Target, the protein with UniProt accession Q553D3: NRFKSVNELYSTELSYLNSLLILRDFYFIPMEVEARVTKLFKSEEINKVFSNLKSILQISTEITHLLEERLSVSPVKIGDIFVKFAPIFKIYVEYVNNFDKVAPQLKAMTENPQSKKFFSEQRNKSRVATDINSLLIMPVQRCPRYELLLREILKHTQEDHVEFKNIKSAYESIKDINKYINDR

Starting design, a 94-residue minibinder: SAVKLFISVMGDSPEKLEEFAERVIEEARKLAEKLGGKIRVEVLEDGNKLFIVITIKGLTPEEAKEIAERLEELAEELAKKLGLEVYIIEEIVK

The two are predicted to dock like this:
């Protein structure tokens, strides 16, 4: 039903945001500290791994907050959020285009035993079993997943529903953005 | 009521991005103080991109709409003057 599909969009956005926060708090920030303090990492290496992660995190933070506000009000209207954010999702091109470089960069860094120990320790501190590679691919997968989630919501939205036009516009906007990201 | 603005601005000049942020935030603080609203500002700089999130709470619905329109107009005019690319998402919350 429509309610279930809208809640899935929110719950997966929250899960996605939490994964991005883990990347920032347990990897990106601590790696920047080590780069400055112990010289374990170079800034260039960190930038290759994370690309524009901070921008993606900010976008997901705002979408999550908006979804929370909209879910607390009846009738629930969320399609306009995605219509409005679609132009900003073009930022994902930079991340997606960089992603082929991430796994080789991490492999090169972990040939150093001190770096390997650092990643193991941070993973333990995060209390998440998922390794950093599995977290880093999530932004690559997110925009395609938005398209699928919006399609499912549209499927359960009747044409006379107050949100039909906005959900349809959101789906079409995200579909166009995914084509843009894929072509670049 | 509250107003939230998410401002995405991009440019190759750190100085112009900083000037944009300073002037937009200054105007937002002035408007919030004038109307008795409580303001929160978050700024994120990421390479040639700048994100500014402005939240002003404690407004009437009419005040929230007025502030949103004023700040959006300022941000667009300033971005044009400084040669920056800007995109603004505004939300007026109950």
């Amino acid at each position: 039903n429509r309610f279930k599909s809208v809640n899935e969009l929110y719950s997966t956005e929250l899960s996605y945001l939490n994964s991005l926060l883990i990347l920032r708090d347990f990897y990106f920030i601590p790696m920047e500290v080590e780069a400055r303090v112990t010289k374990l990492f170079k800034s260039e290496e960190i930038n290759k791994v994370f690309s524009n992660l901070k921008s993606i995190l900010q976008i997901s933070t705002e979408i999550t907050h908006l979804l929370e506000e909209r879910l607390s009000v009846s009738p629930v209207k969320i399609g306009d959020i995605f219509v409005k954010f679609a132009p900003i999702f073009k930022i994902y091109v930079e991340y997606v285009n960089n992603f082929d470089k991430v796994a080789p960069q991490l492999k090169a860094m972990t040939e150093n035993p001190q770096s390997k120990k650092f990643f193991s320790e941070q993973r333990n501190k995060s209390r998440v079993a998922t390794d950093i590679n599995s977290l880093l691919i999530m932004p690559v997968q997110r925009c395609p997943r938005y398209e699928l989630l919006l399609r499912e919501i549209l499927k359960h939205t009747q044409e006379d529903h107050v949100e039909f036009k906005n959900i349809k516009s959101a789906y079409e906007s995200i579909k166009d953005i995914n084509k843009y990201i894929n072509d670049r | 009521s509250a107003v939230k603005l998410f401002i995405s601005v991009m440019g190759d000049s750190p100085e112009k991005l900083e000037e944009f942020a300073e002037r937009v935030i200054e105007e937002a603080r002035k408007l919030a103080e004038k109307l008795g609203g409580k303001i929160r500002v978050e700024v994120l700089e990421d390479g040639n991109k700048l994100f500014i999130v402005i939240t002003i709470k404690g407004l009437t619905p009419e005040e929230a709409k007025e502030i949103a329109e004023r700040l959006e107009e300022l941000a667009e005019e300033l971005a044009k003057k400084l040669g920056l690319e800007v995109y603004i998402i505004e939300e007026i919350v109950k």

The binder lays a four-stranded sheet across a largely helical site. Binder F6, Y87 and I89 cover a hydrophobic patch formed by target F85, P87 and I88, while binder L44, D46 and F51 meet target K54, S55 and Q58. Binder K4, K49 and E91 form salt bridges with target E62, E94 and R70, respectively.

All structures and outcomes here are computed, not measured, and real binding may differ. Each variant carries mutations in the binder and is compared with the baseline, the best design up to that point.

## D46T/F51Q

D46T/F51Q is predicted to bind far worse than the starting design. In the baseline, D46 on strand 2 hydrogen-bonds to target S55, and F51 on strand 3 rests against target S55 and Q58. The variant has no reliable pose. Losing the carboxylate or the aromatic ring could be responsible.

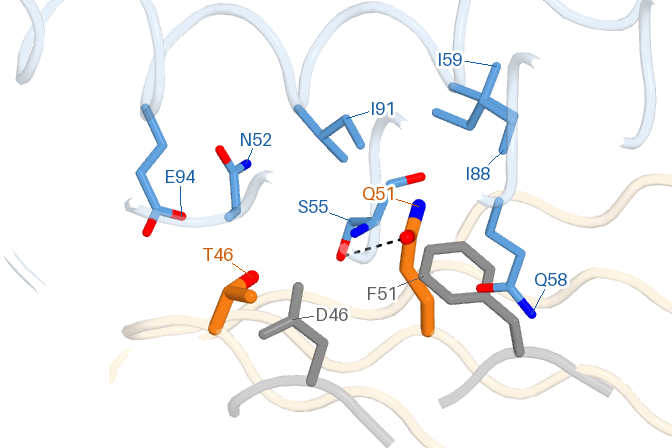
D46T/F51Q, with old side chains in gray, new ones in orange, and target residues including S55, Q58 and I59 in blue. Throughout, dashed lines are the polar contacts of just the one model drawn; a bond that most other predictions lack is treated as absent in the text.

## K4H

K4H leaves predicted binding about the same and is not kept. On strand 1, the lysine pairs with target E62. The histidine, in a different binder pose, contacts target I91 and hydrogen-bonds to target E94, so it is not simply taking over the lysine's role.

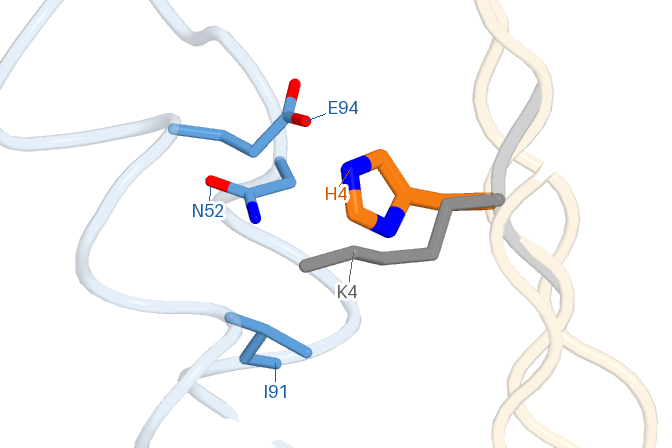
K4H with target N52, I91 and E94, the old binder overlaid on the new pose.

## F6Y/F51Y

F6Y/F51Y is predicted to destabilize the complex severely. Baseline F6, on strand 1, lies against target Q58, E62, F85 and I88, and F51 also meets target Q58. With both rings hydroxylated, the binder cannot be placed with confidence, possibly because the polar groups are costly to bury.

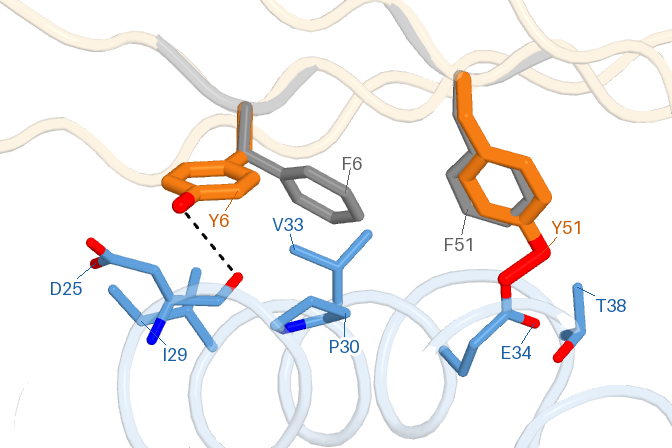
F6Y/F51Y with target residues including I29, P30 and V33, the old binder overlaid on the new pose.

## A2R/K4R/M10E

A2R/K4R/M10E, all on strand 1, is predicted to bind better and becomes the baseline. R2 forms a salt bridge with target E69, where alanine had no steady contact. R4 keeps the bridge to target E62 and now leans on target H65. Neither residue at position 10 engages the target consistently. Long, positive side chains plausibly suit this acidic stretch, but no mutation can be credited alone.

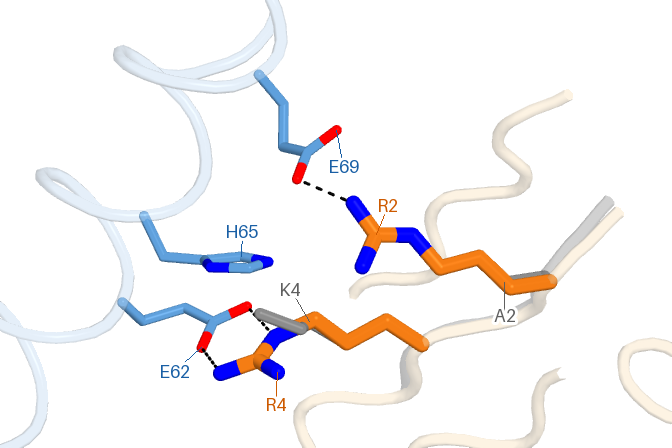
A2R and K4R with target E62, H65 and E69.

## R2A/E10M

With R2A/E10M, the design is predicted to bind far worse. These reversions remove the bridge to target E69 and leave no dependable pose. K4R alone therefore appears insufficient, and R2, E10 or both matter in this baseline.

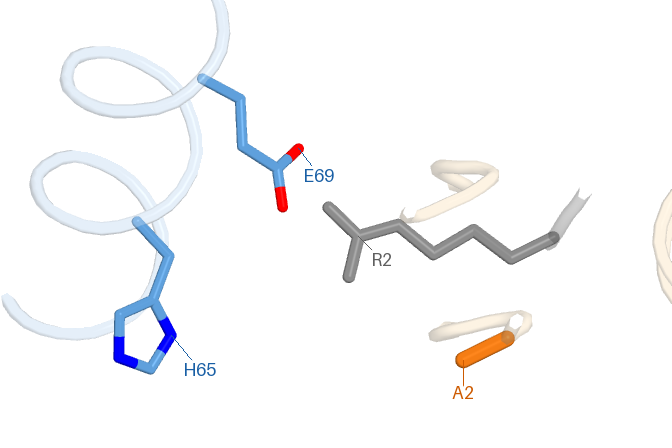
R2A with target H65 and E69.

## F51Y

F51Y alone is predicted to destabilize the complex greatly. Phenylalanine sits against target S55 and Q58, whereas the tyrosine variant yields no credible placement. One hydroxyl is enough to cause the loss, which suggests that it lacks room or a hydrogen-bond partner.

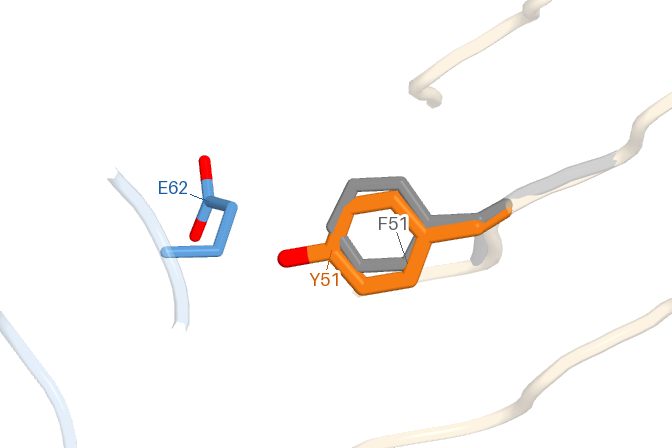
F51Y with target E62, the old binder overlaid on the new pose.

## R2A/I89M

For R2A/I89M, predicted binding is far worse, and the pose is uncertain. The variant gives up the bridge to target E69 and replaces the branched strand 4 side chain that rests on target K84 and F85. Because R2A also appears in an earlier large loss, methionine cannot be singled out.

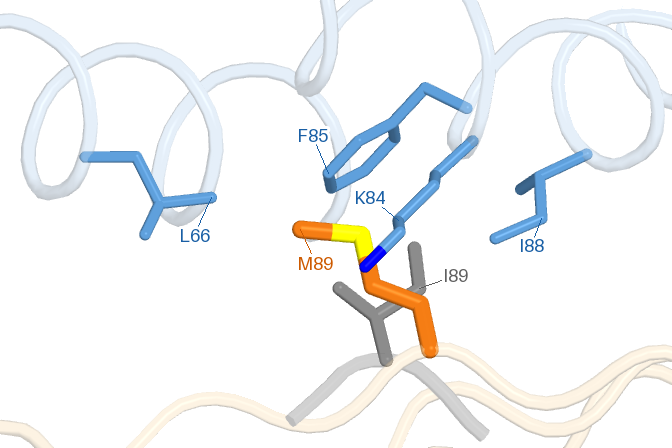
I89M with target L66, K84, F85 and I88.

## K49R

K49R is predicted to stabilize the complex and is carried forward. The strand 3 lysine contacts target I91 and pairs with target E94, while the arginine only grazes target S55 and I91. These contacts do not explain the gain.

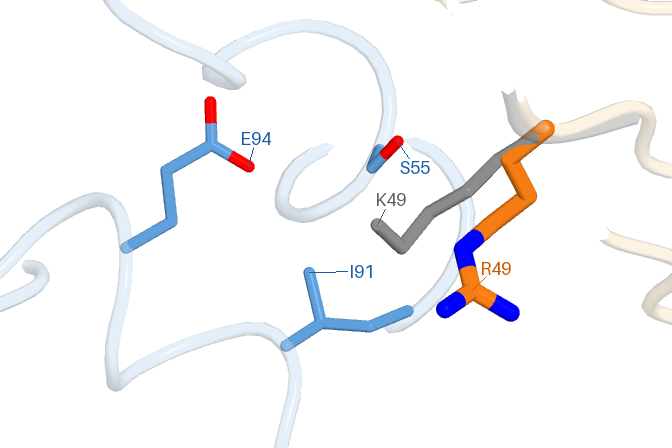
K49R with target S55, I91 and E94.

## V93R

V93R is predicted to bind slightly better and joins the baseline. Valine, on strand 4, hardly reaches target E69. Arginine forms a salt bridge with it and a hydrogen bond to target S72, so added length and charge probably help. Elsewhere, binder R4 gains a hydrogen bond to target H65, while binder F6 loses its packing against target I88.

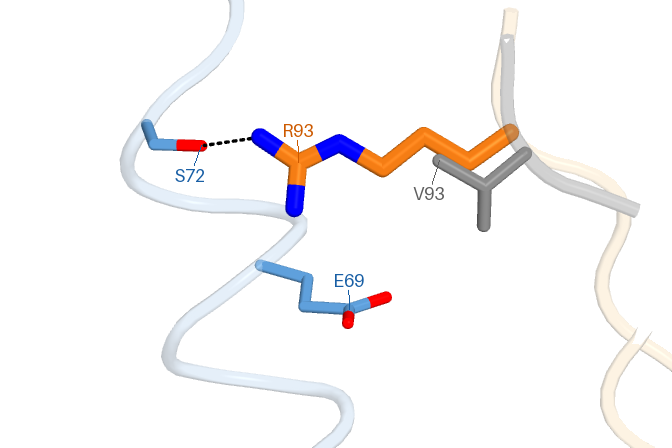
V93R with target E69 and S72.

## R49I

R49I makes predicted binding far worse. In the current baseline, R49 lies against target I91, but isoleucine only brushes target K90 and Y180 in a shifted pose. Binder R2 switches from target E69 to E62, and binder R4 leaves target H65. A short, branched side chain seems a poor substitute for a long, positive one here.

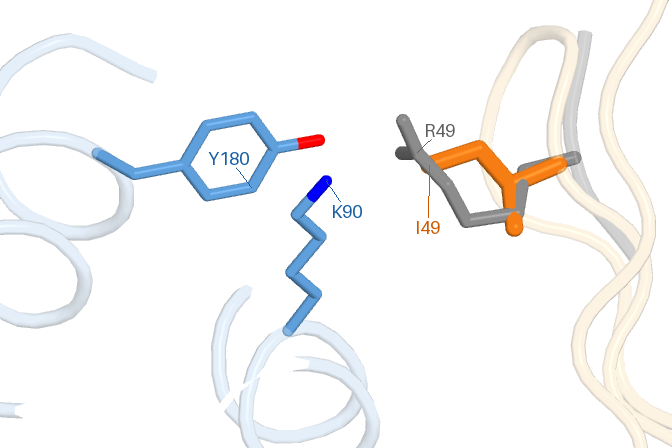
R49I with target K90 and Y180, the old binder overlaid on the new pose.

## S8L

S8L is predicted to destabilize the complex by a large margin. The strand 1 serine makes only marginal contact with target I88, while leucine presses against target I88 and K90. However, the pose shifts, breaking the bridges from binder R2 and R4 to target E69 and E62. New bridges from binder R2 and E10 to target E62 and K90 apparently do not compensate.

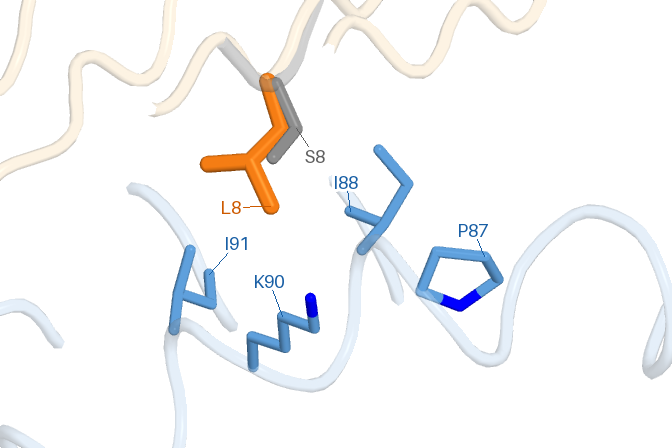
S8L with target P87, I88, K90 and I91, the old binder overlaid on the new pose.

## S8M

With S8M, the design is predicted to bind better, and the mutation is kept. Methionine extends beyond the serine to settle against target I88 and I91. Binder F6 gains contact with target I59, binder E10 pairs with target K90, and binder R49 hydrogen-bonds to target S55. A flexible, unbranched chain may fit this hydrophobic surface where branched leucine displaces the sheet.

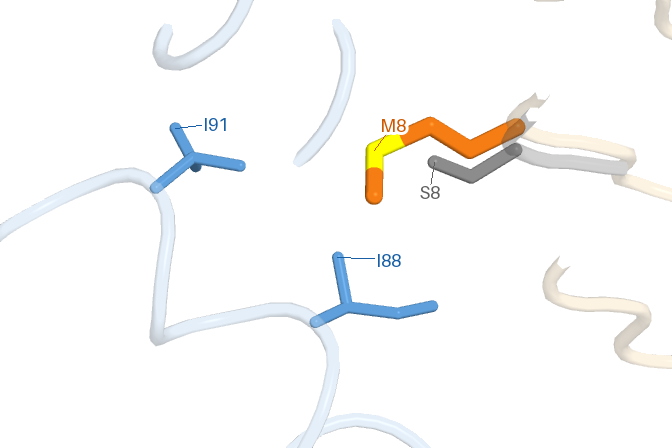
S8M with target I88 and I91.

## R2H

R2H has little effect on predicted binding, and the baseline retains arginine. Histidine loses the bridge to target E69 and finds no steady partner, while binder R4 gains packing against target E62. The loss may be tolerated because binder R93 now also pairs with target E69, and because binder E91 no longer sits near that like charge.

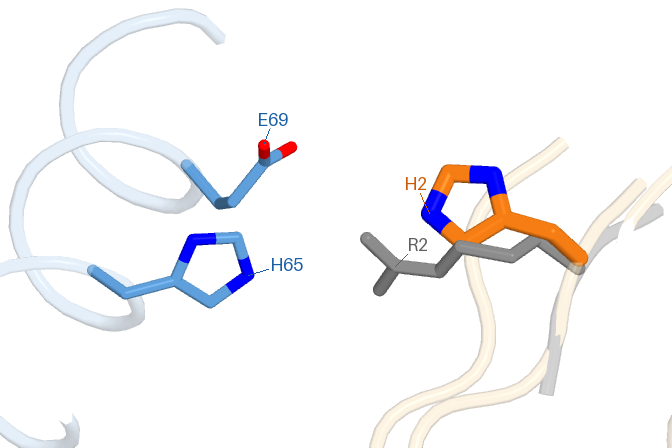
R2H with target H65 and E69.

## R93S

R93S is predicted to bind about as well as the baseline and is not adopted. Serine scarcely contacts target E69, where arginine supplies packing and a salt bridge, and binder E85 loses its bridge to target K90. Binder R2 and R93 may overlap in function, each dispensable while the other remains.

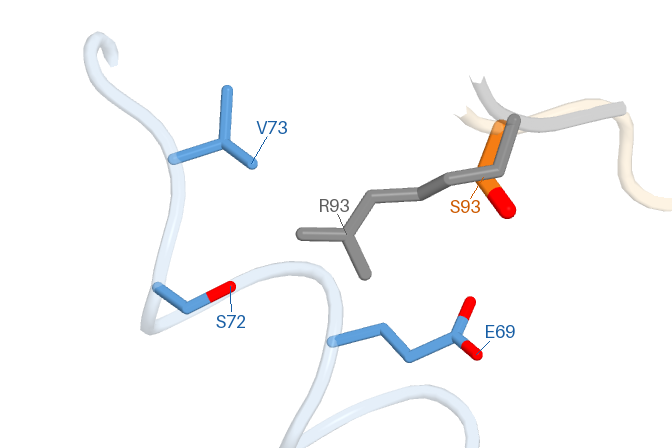
R93S with target E69, S72 and V73.

## E10D/F51R/E90Q

E10D/F51R/E90Q is predicted to bind far worse. In the baseline, E10 pairs with target K90, F51 covers target S55, Q58 and I59, and E90 on strand 4 skims target K84. The variant adopts a different pose: R51 hydrogen-bonds to target N18 and S19, D10 just reaches target R127, and Q90 has no steady contact. F51R is a plausible cause, given the other results at that position, but it is not isolated.

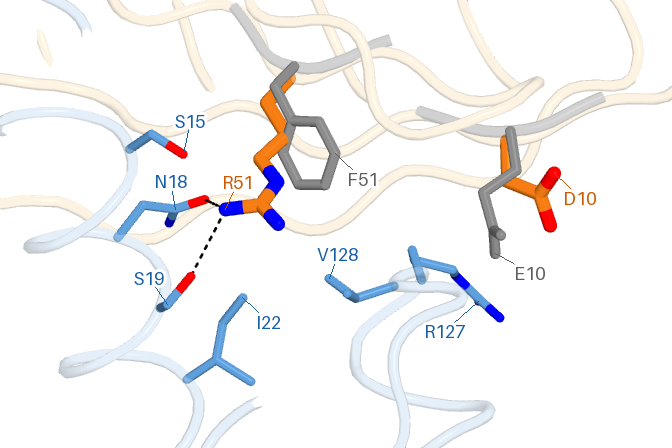
F51R and E10D with target residues including N18, S19 and R127, the old binder overlaid on the new pose.

## Final design and target preferences

The best design overall, A2R/K4R/S8M/M10E/K49R/V93R, has a confidently modelled interface and is predicted to bind far better than the start.

Final sequence: SRVRLFIMVEGDSPEKLEEFAERVIEEARKLAEKLGGKIRVEVLEDGNRLFIVITIKGLTPEEAKEIAERLEELAEELAKKLGLEVYIIEEIRK

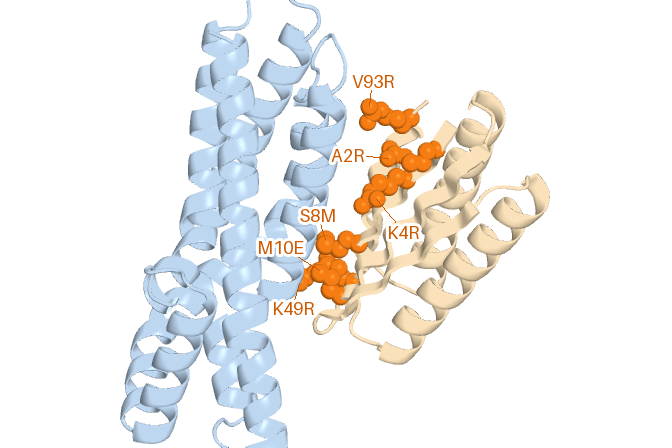
The final complex, with the target in pale blue, the binder in pale orange and side chains that differ from the start as orange spheres.

The predictions favor a hydrophobic center, with binder F6, M8, F51, Y87 and I89 covering target I59, F85, P87, I88 and I91. Single mutations support phenylalanine at position 51 and flexible methionine at position 8. The case for F6, Y87 and I89, and for binder D46 hydrogen-bonding to target S55, rests mainly on modelled contacts.

Around this center, the predictions favor complementary charges: binder R4 toward target E62, arginine at binder position 2 or 93 toward target E69, and binder glutamates near target K90 and R70. Binder position 49 does best with arginine, which reaches target S55 and I91. The predictions argue against more polar replacements for F51, leucine at position 8 and isoleucine at position 49, all of which shift or unsettle the pose.